# Tuning a nanobody against a SapC family protein

The surface this nanobody covers is a patchwork of loops and helices, with hydrophobic side chains lying among charged and polar ones. It belongs to a SapC family protein from Pseudomonadota. All structures and binding effects described here are computed, and none is measured in a laboratory.

Target sequence: MTEMLFYQRVIPLDSNAHRNLRIKPESGFGFAAKTNSVPLVSVEFAEAAKEYPIIFVKGSDDAFMPVALTGLRENENLFVDAAGKWQANYVPAFVRRYPFVTSVAAEKQLMVCVDEVADCLKRPDGMALFVNGKPSPYLAQALALLQEYQNHIPATQELSNRLAQFGLLMQTNIEAKMATGGNFGLVGGYIVDEKRLRALNKVKALQLFNSGLLALIYAHLISLGNFQKLLDRLAMREAG

Starting nanobody: EVQLVESGGGLVQAGGSLRLSCVASGIGASRYTMAWYRQPPGNERDWVATIYGGKTEYADSVKGRFTVSRDNAKNTLYLQMNSLEPEDTATYYCWDWDRIIWGQGTLVTVSS

Here is the predicted structure of the unmutated complex.
């Protein structure tokens, strides 16, 4: 199984093998407590931009993907408190889909998998995932949300590909000193260069406008103001 | 901190109606997916209805009698319950799929 962010033992979800599995979804977000960024899909940008810096990162395949910053240091999530509560109005879909995930099979078929060691699945007082060999209403809805997430991946990849194709991404490193003498920095992040965006010729600019990608680009740019809010959250955590 | 607060529960005679409300506190409303669940005394929590993207779905036991709706300007989810039966007696909870939280619940008792 491919190792994924905060997933540990991902196996195919099966109505026989998991017939007795129960879930207590309100078990908290402790699983994400050490994650300083989470992937986003494009449909989330408008809500995520209200609370998170959205930046682009380059993966091992050199493709860019958007992420919400949740922390400023390795192994840090400034939105997950000691009780495992997520301290924001919007929880990114990548976090909400846990413990479920899709995997692409060799024939481009999606396979639903589950992290079999998830804490929310260790609760005998939870809701059943299967009833009479069929998904329970809870599981059916969780799978529908997972499918909706998957449906937005192509549009998200289109945004990232167009930004790269048009040469609009510039590397940025974020460094700061804390008053207590600590340092932190983020390396390997990318943002849209607004000068290059405004300098696009009319054909490229119209393509961004007509495709709806321009709205996502400006949501990303507006989101960068949330970096100060992350600094404030870090300062509050250090003070306590 | 976001909390969901249900209201509108109470005692009602069989055949009667109630309207439940679920108000989200905090900045911003759930924009996509919310649901109603209910927990009869001594039983597991059961799904009742879901609303997402302007679409609604209902459990077979409540179809035609219950209507879920929401008012995004007021950050409020509603459940209109008509033709109530004693089997509808339960604590009703709203569930927010966007924030992964439950409300505190409101008790509905349907007397025969």
């Amino acid at each position: 199984m491919t190792e994924m962010l905060f997933y540990q033992r991902v196996i195919p979800l099966d109505s026989n093998a998991h017939r007795n599995l129960r879930i207590k979804p309100e078990s908290g977000f402790g699983f994400a407590a050490k994650t300083n960024s989470v992937p986003l899909v494009s449909v989330e940008f408008a809500e995520a931009a209200k609370e998170y810096p959205i930046i682009f990162v380059k993966g091992s395949d050199d493709a860019f993907m958007p992420v919400a910053l949740t922390g400023l240091r390795e192994n840090e999530n400034l939105f997950v408190d000691a009780a495992g509560k997520w301290q924001a109005n919007y929880v990114p879909a990548f976090v909400r889909r846990y413990p479920f995930v899709t995997s692409v099979a060799a024939e481009k078929q999606l396979m639903v998998c589950v992290d079999e060691v998830a804490d929310c699945l260790k609760r005998p007082d939870g809701m059943a995932l299967f009833v009479n060999g069929k998904p329970s209403p809870y599981l059916a809805q969780a799978l529908a949300l997972l499918q909706e997430y998957q449906n937005h991946i192509p549009a998200t990849q289109e945004l990232s590909n167009r930004l790269a194709q048009f040469g609009l991404l510039m590397q940025t490193n974020i460094e700061a000193k804390m008053a207590t003498g600590g340092n932190f920095g983020l390396v390997g992040g990318y943002i849209v260069d607004e000068k290059r965006l405004r300098a696009l010729n009319k054909v490229k600019a119209l393509q961004l406008f007509n495709s709806g990608l321009l709205a996502l680009i400006y949501a990303h740019l507006i989101s960068l103001g949330n970096f100060q809010k992350l600094l404030d959250r870090l300062a509050m955590r250090e003070a306590g | 901190e976001v909390q969901l607060v249900e209201s509108g529960g109470g005692l009602v005679q069989a055949g009667g109606s109630l309207r439940l409300s679920c108000v989200a506190s905090g900045i911003g409303a759930s924009r996509y997916t919310m649901a109603w669940y209910r927990q009869p005394p001594g039983n597991e929590r059961d799904w009742v209805a879901t609303i997402y993207g302007g679409k609604t779905e209902y459990a077979d036991s409540v179809k035609g009698r219950f209507t879920v709706s929401r008012d995004n300007a007021k950050n409020t989810l509603y459940l209109q319950m008509n033709s109530l039966e004693p089997e509808d007696t339960a604590t009703y909870y709203c569930w927010d799929w966007d924030r992964i939280i439950w409300g505190q619940g409101t008790l509905v008792t349907v007397s025969s």

Numbering runs sequentially along each chain and follows no antibody scheme. Mutations are always in the binder, and each mutant is compared with its parent, the best design so far.

## CDR3 and its CDR1 neighbours

The first mutant changes I to Y at position 100, where isoleucine rests against target P25, F29 and R96. The predicted outcome for binding is a large decline. No reliable binding mode emerges, perhaps because the site cannot accommodate a rigid ring.

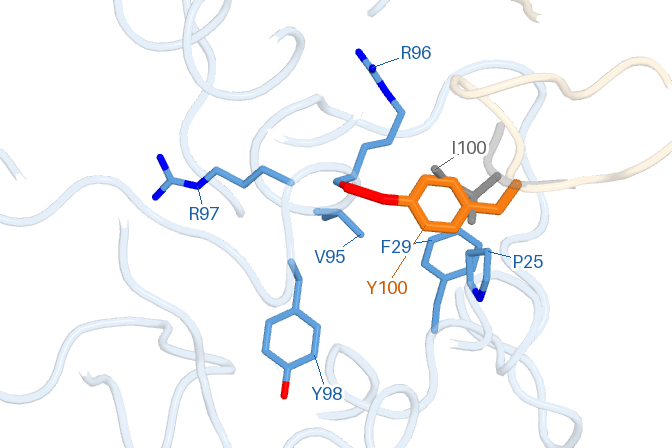
I to Y at position 100, with the old side chain gray, the new one orange, and target residues including P25, F29 and R96 blue. These views use one predicted model apiece and draw its polar contacts as dashes; the text follows the consensus of the predictions, so the two can differ.

The next combines I to Q at position 27, R to Q at 31, W to N at 97 and R to F at 99. In the parent, I27 grazes target N89, R31 pairs with target E47, W97 lies along the target's Y138–L145 helix, and R99 hydrogen-bonds to target N89. The computed outcome for target engagement is a heavy loss. The complex is uncertain, and no single mutation can be blamed.

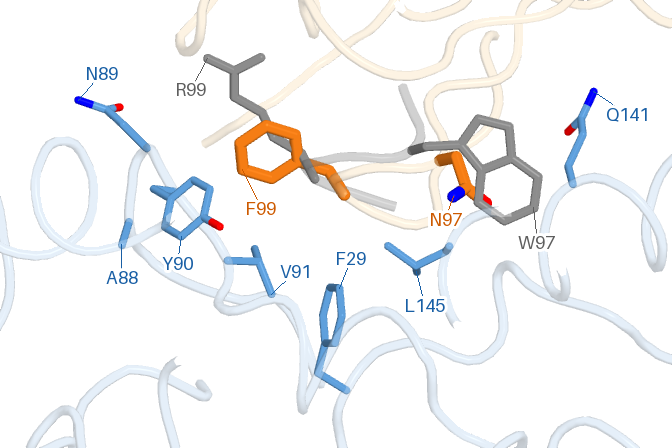
R to F at position 99 and W to N at 97, near target N89, Q141 and L145.

Introduced together, I to Q at position 27 and W to L at 97 alter the same contacts with target N89 and the helix. Predicted affinity is severely compromised. There is no dependable structure to inspect, but leucine may cover too little of the helix.

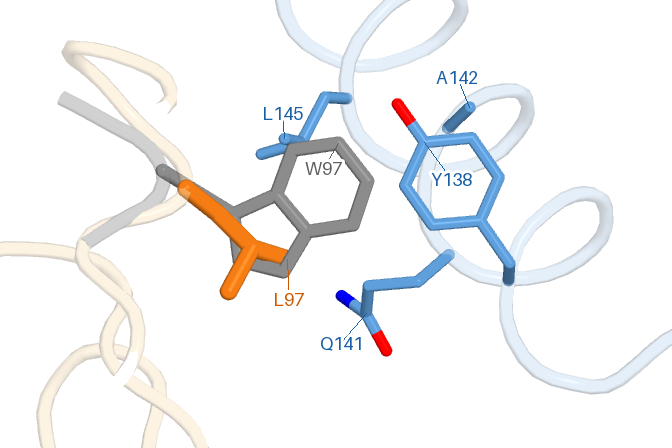
W to L at position 97, overlaid on the parent's pose beside target Y138, Q141, A142 and L145.

D to R at position 98 replaces a salt-bridge partner of target R96, while I to A at 100 shortens the side chain on target P25, F29 and R96. Against the parent, this is predicted to be a far poorer binder. Its placement is unresolved, and both charge repulsion and lost packing are plausible causes.

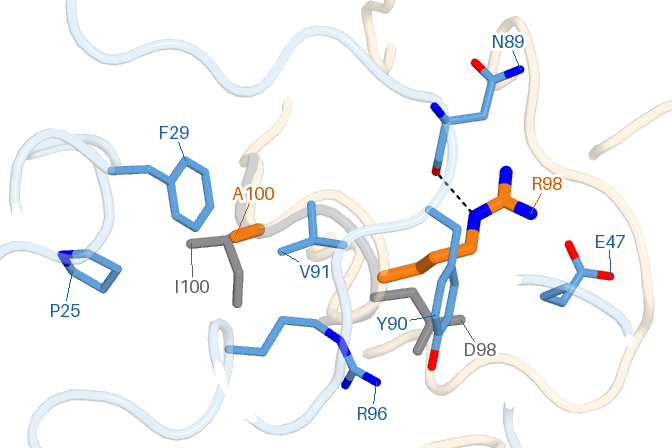
D to R at position 98 and I to A at 100, near target P25, F29 and R96.

Another mutant carries A to G at position 29, R to L at 31, T to W at 33 and I to M at 100. A29 has no lasting contact, R31 pairs with target E47, T33 brushes target Q141 and L145, and I100 sits on target P25, F29 and R96. The predicted outcome is an improvement, and all four mutations pass into the new parent.

W33 now lies against target Q141, A144 and L145, and binder T50 and W97 gain hydrogen bonds to that glutamine. M100 keeps target F29 and R96, while G29 and L31 make no steady contact. Broader coverage of the helix may outweigh the lost salt bridge, although this mutant cannot separate the contributions.

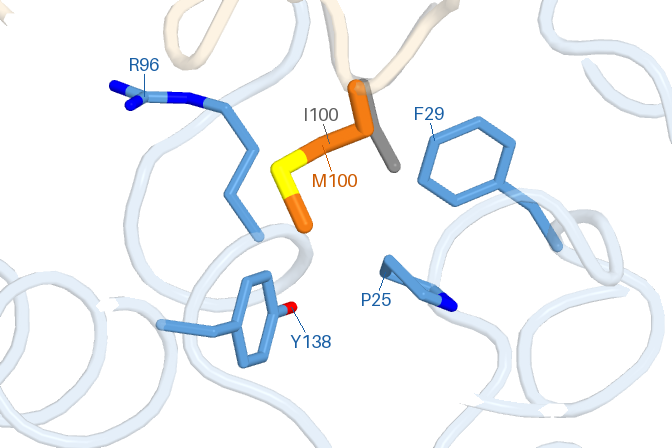
I to M at position 100, among target P25, F29, R96 and Y138.

## CDR2 and the edges of the site

I to V at position 27, T to N at 50, Y to L at 52 and R to E at 99 come together. I27 and R99 hydrogen-bond to target N89, T50 bonds to target Q141, and Y52 skims target E148. The modelled result for engagement is a large loss. No convincing pose forms, possibly because polar contacts are disturbed on both sides of the site.

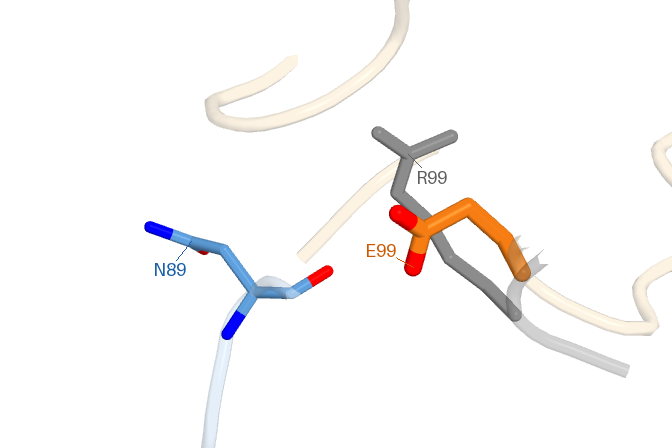
R to E at position 99, beside target N89.

Y to I at position 52 removes the ring near target E148, and E to L at 57 removes a charge that has no steady partner. Predicted affinity is improved, so both join the parent. Neither new residue holds on to the target, and the contacts do not explain the gain.

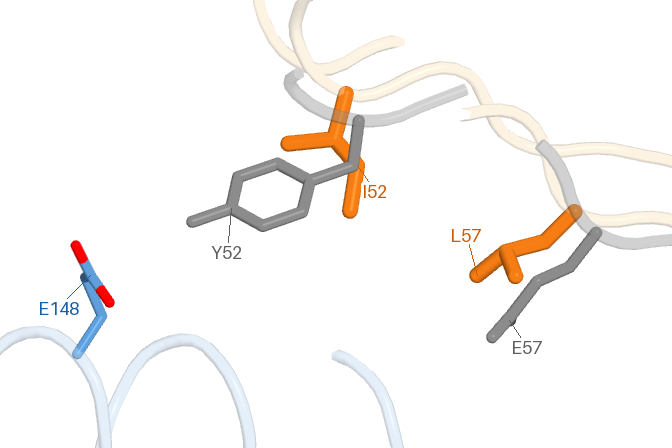
Y to I at position 52 and E to L at 57, with target E148.

## Between the target's N89 loop and Q141 helix

The next mutations are I to L at position 27, G to K at 28, D to L at 98 and R to S at 99. I27 and G28 lightly contact target N89, G28 also grazes target K50, D98 now only brushes target V91 and R96, and R99 bonds to the backbone of target N89. The mutant is expected to bind far more poorly than its parent.

The nanobody shifts: L98 meets target N89, S99 bonds to target K85, and W33 leaves target Q141. These new contacts apparently cannot replace the old arrangement.

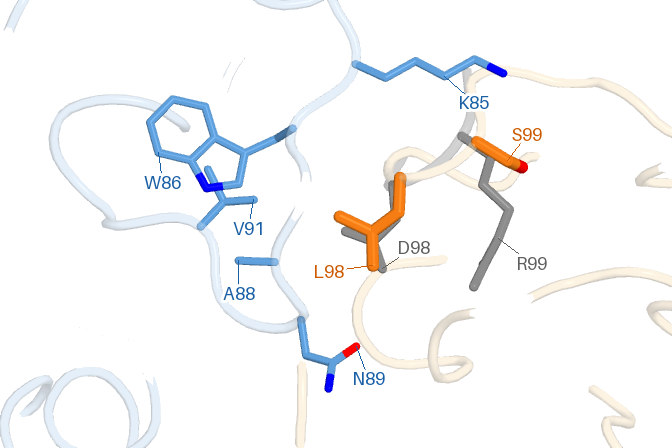
D to L at position 98 and R to S at 99, with the parent overlaid, near target K85, N89 and V91.

W to R at position 33 and W to F at 97 replace both tryptophans on the target's Q141 helix, while G to D at 54 and L to E at 57 change residues without steady contacts. Predicted binding declines steeply. F97 still covers the helix but lacks tryptophan's ring NH for bonding to target Q141. R33 forms a salt bridge with target E148 yet also approaches target R96, where repulsion may offset the benefit.

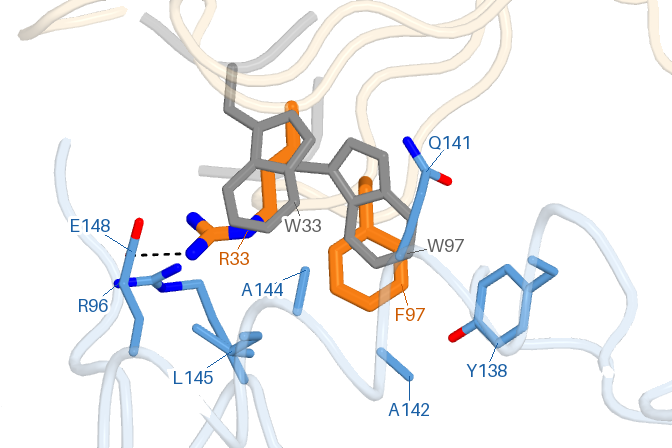
W to F at position 97 and W to R at 33, near target R96, Q141, L145 and E148.

Another mutant joins I to T at position 27, G to A at 28, T to M at 50 and D to G at 98. T50 hydrogen-bonds to target Q141, while the others make glancing contacts around target K50, N89, V91 and R96. The computed effect on engagement is a major loss, with no trustworthy pose. Methionine cannot replace threonine's hydroxyl, and glycine may loosen CDR3.

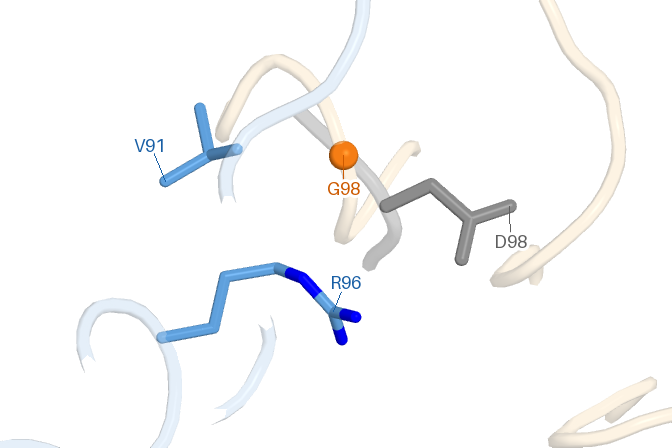
D to G at position 98, beside target V91 and R96.

G to H at position 26 accompanies W to I at 95, W to T at 97 and D to A at 98. G26 grazes target N89, W95 rests on target P25, W97 spans target Y138, Q141 and A142, and D98 skims target V91 and R96. Modelled affinity is greatly compromised. In a shifted pose, A98 gains a backbone bond to target V91, but H26 and I95 lack steady contacts and T97 scarcely reaches target R96. Losing both large rings probably removes important support.

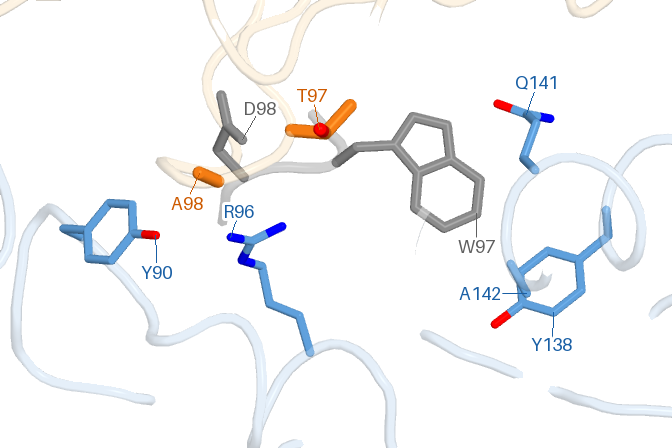
W to T at position 97 and D to A at 98, near target Y90, R96, Y138 and Q141.

G to P at position 26 changes only the glycine that grazes target N89. It is predicted to make a better binder and is carried forward. P26 presses against target N89 and forms a backbone hydrogen bond with it, although binder R99 loses its bond to that residue's backbone. Proline restricts backbone motion, so it may hold CDR1 in a suitable shape while adding contact surface.

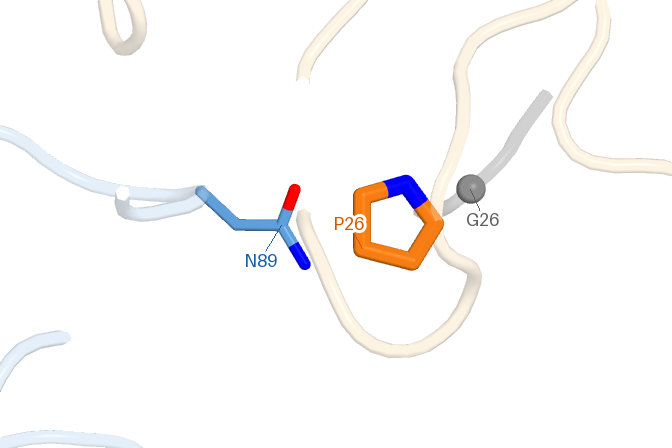
G to P at position 26, beside target N89.

W to Q at position 33 replaces the ring covering target Q141, A144 and L145. The predicted outcome for binding is a decline. Q33 gives up these contacts and merely brushes target R96. This single mutation supports the idea that tryptophan's broad face matters here.

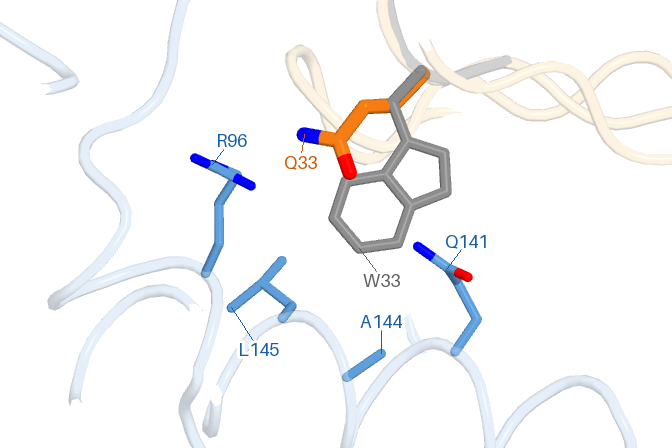
W to Q at position 33, with target R96, Q141, A144 and L145.

S to R at position 30 lengthens a residue just touching target E47, and R to Q at 99 changes one that lies against target N89 and bonds to it. The expected outcome for engagement is a loss. R30 reaches target E47 without a salt bridge, and Q99 bonds to the backbone of target N89. The cost may lie elsewhere, since binder V2 and P26 lose packing and W33 loses its hydrogen bond.

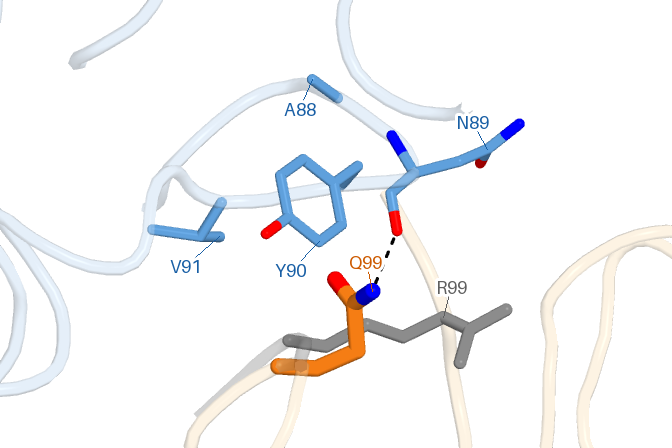
R to Q at position 99, along target A88, N89, Y90 and V91.

## Around the target's P25 and F29

W to V at position 95 removes a ring from target P25 and Y138, and W to T at 97 removes another from target Y138, Q141 and A142. Predicted affinity falls sharply. No well-defined complex results, which suggests that small branched side chains cannot fill these spaces.

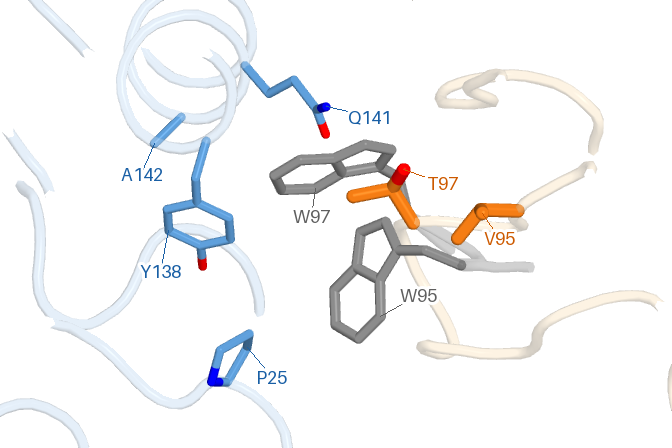
W to T at position 97 and W to V at 95, near target P25, Y138, Q141 and A142.

M to P at position 100 replaces the flexible chain against target F29 and R96. Compared with the parent, it is predicted to leave a much poorer binder. The pose moves, with P100 meeting target E26 instead. Proline may be too short here, or may bend CDR3 unfavorably.

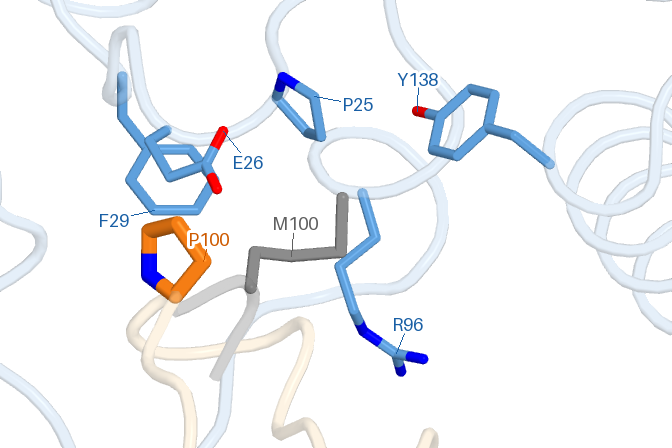
M to P at position 100, among target P25, E26, F29 and R96.

W to Y at position 95 exchanges one aromatic side chain for another against target P25 and Y138. The computed outcome is a large decline in binding. The mutant cannot be placed with confidence, suggesting that this site needs tryptophan's particular size and shape.

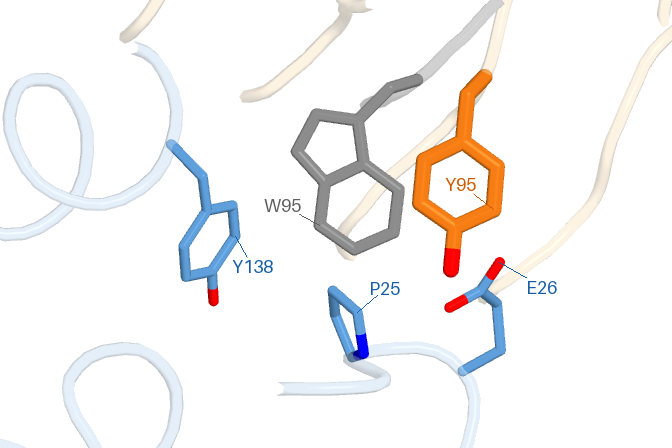
W to Y at position 95, beside target P25, E26 and Y138.

## The whole interface

The best design carries G to P at position 26, A to G at 29, R to L at 31, T to W at 33, Y to I at 52, E to L at 57 and I to M at 100. It is predicted to bind far better than the starting nanobody, through a confidently modelled interface.

Final nanobody: EVQLVESGGGLVQAGGSLRLSCVASPIGGSLYWMAWYRQPPGNERDWVATIIGGKTLYADSVKGRFTVSRDNAKNTLYLQMNSLEPEDTATYYCWDWDRMIWGQGTLVTVSS

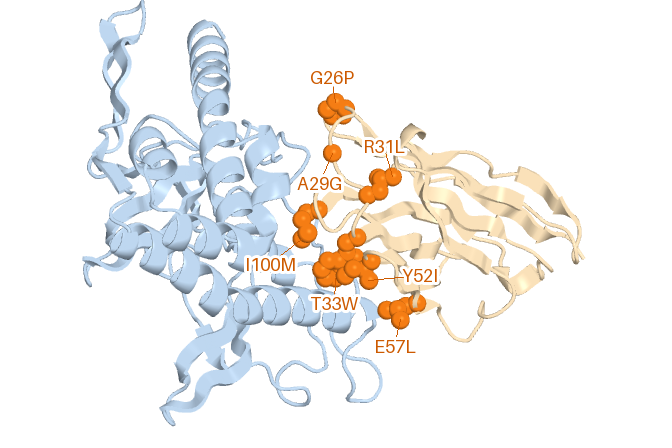
The final complex, with the target pale blue, the binder pale orange, and side chains that differ from the start as orange spheres.

The predictions favor tryptophans at binder positions 33, 95 and 97, which cover the target's Y138–L145 helix and P25. Target Q141 draws hydrogen bonds from binder W33, T50 and W97, though positions 50 and 97 are only ever changed alongside others. Position 100 suits a sizeable nonaromatic hydrophobic residue, methionine or isoleucine, against target F29 and R96.

Along the target's N89 loop, the models favor proline at binder position 26, with D98 and R99 retained. The unmutated framework residues Y37, E44, W47 and W102 add contacts with target M127, R22, P137 and E26, respectively.

The predictions argue against shrinking the three CDR tryptophans, placing tyrosine or proline at position 100 and, less certainly, bringing positive charge near target R96. They also disfavor new contacts that come at the price of pulling the nanobody away from the target's Q141 helix.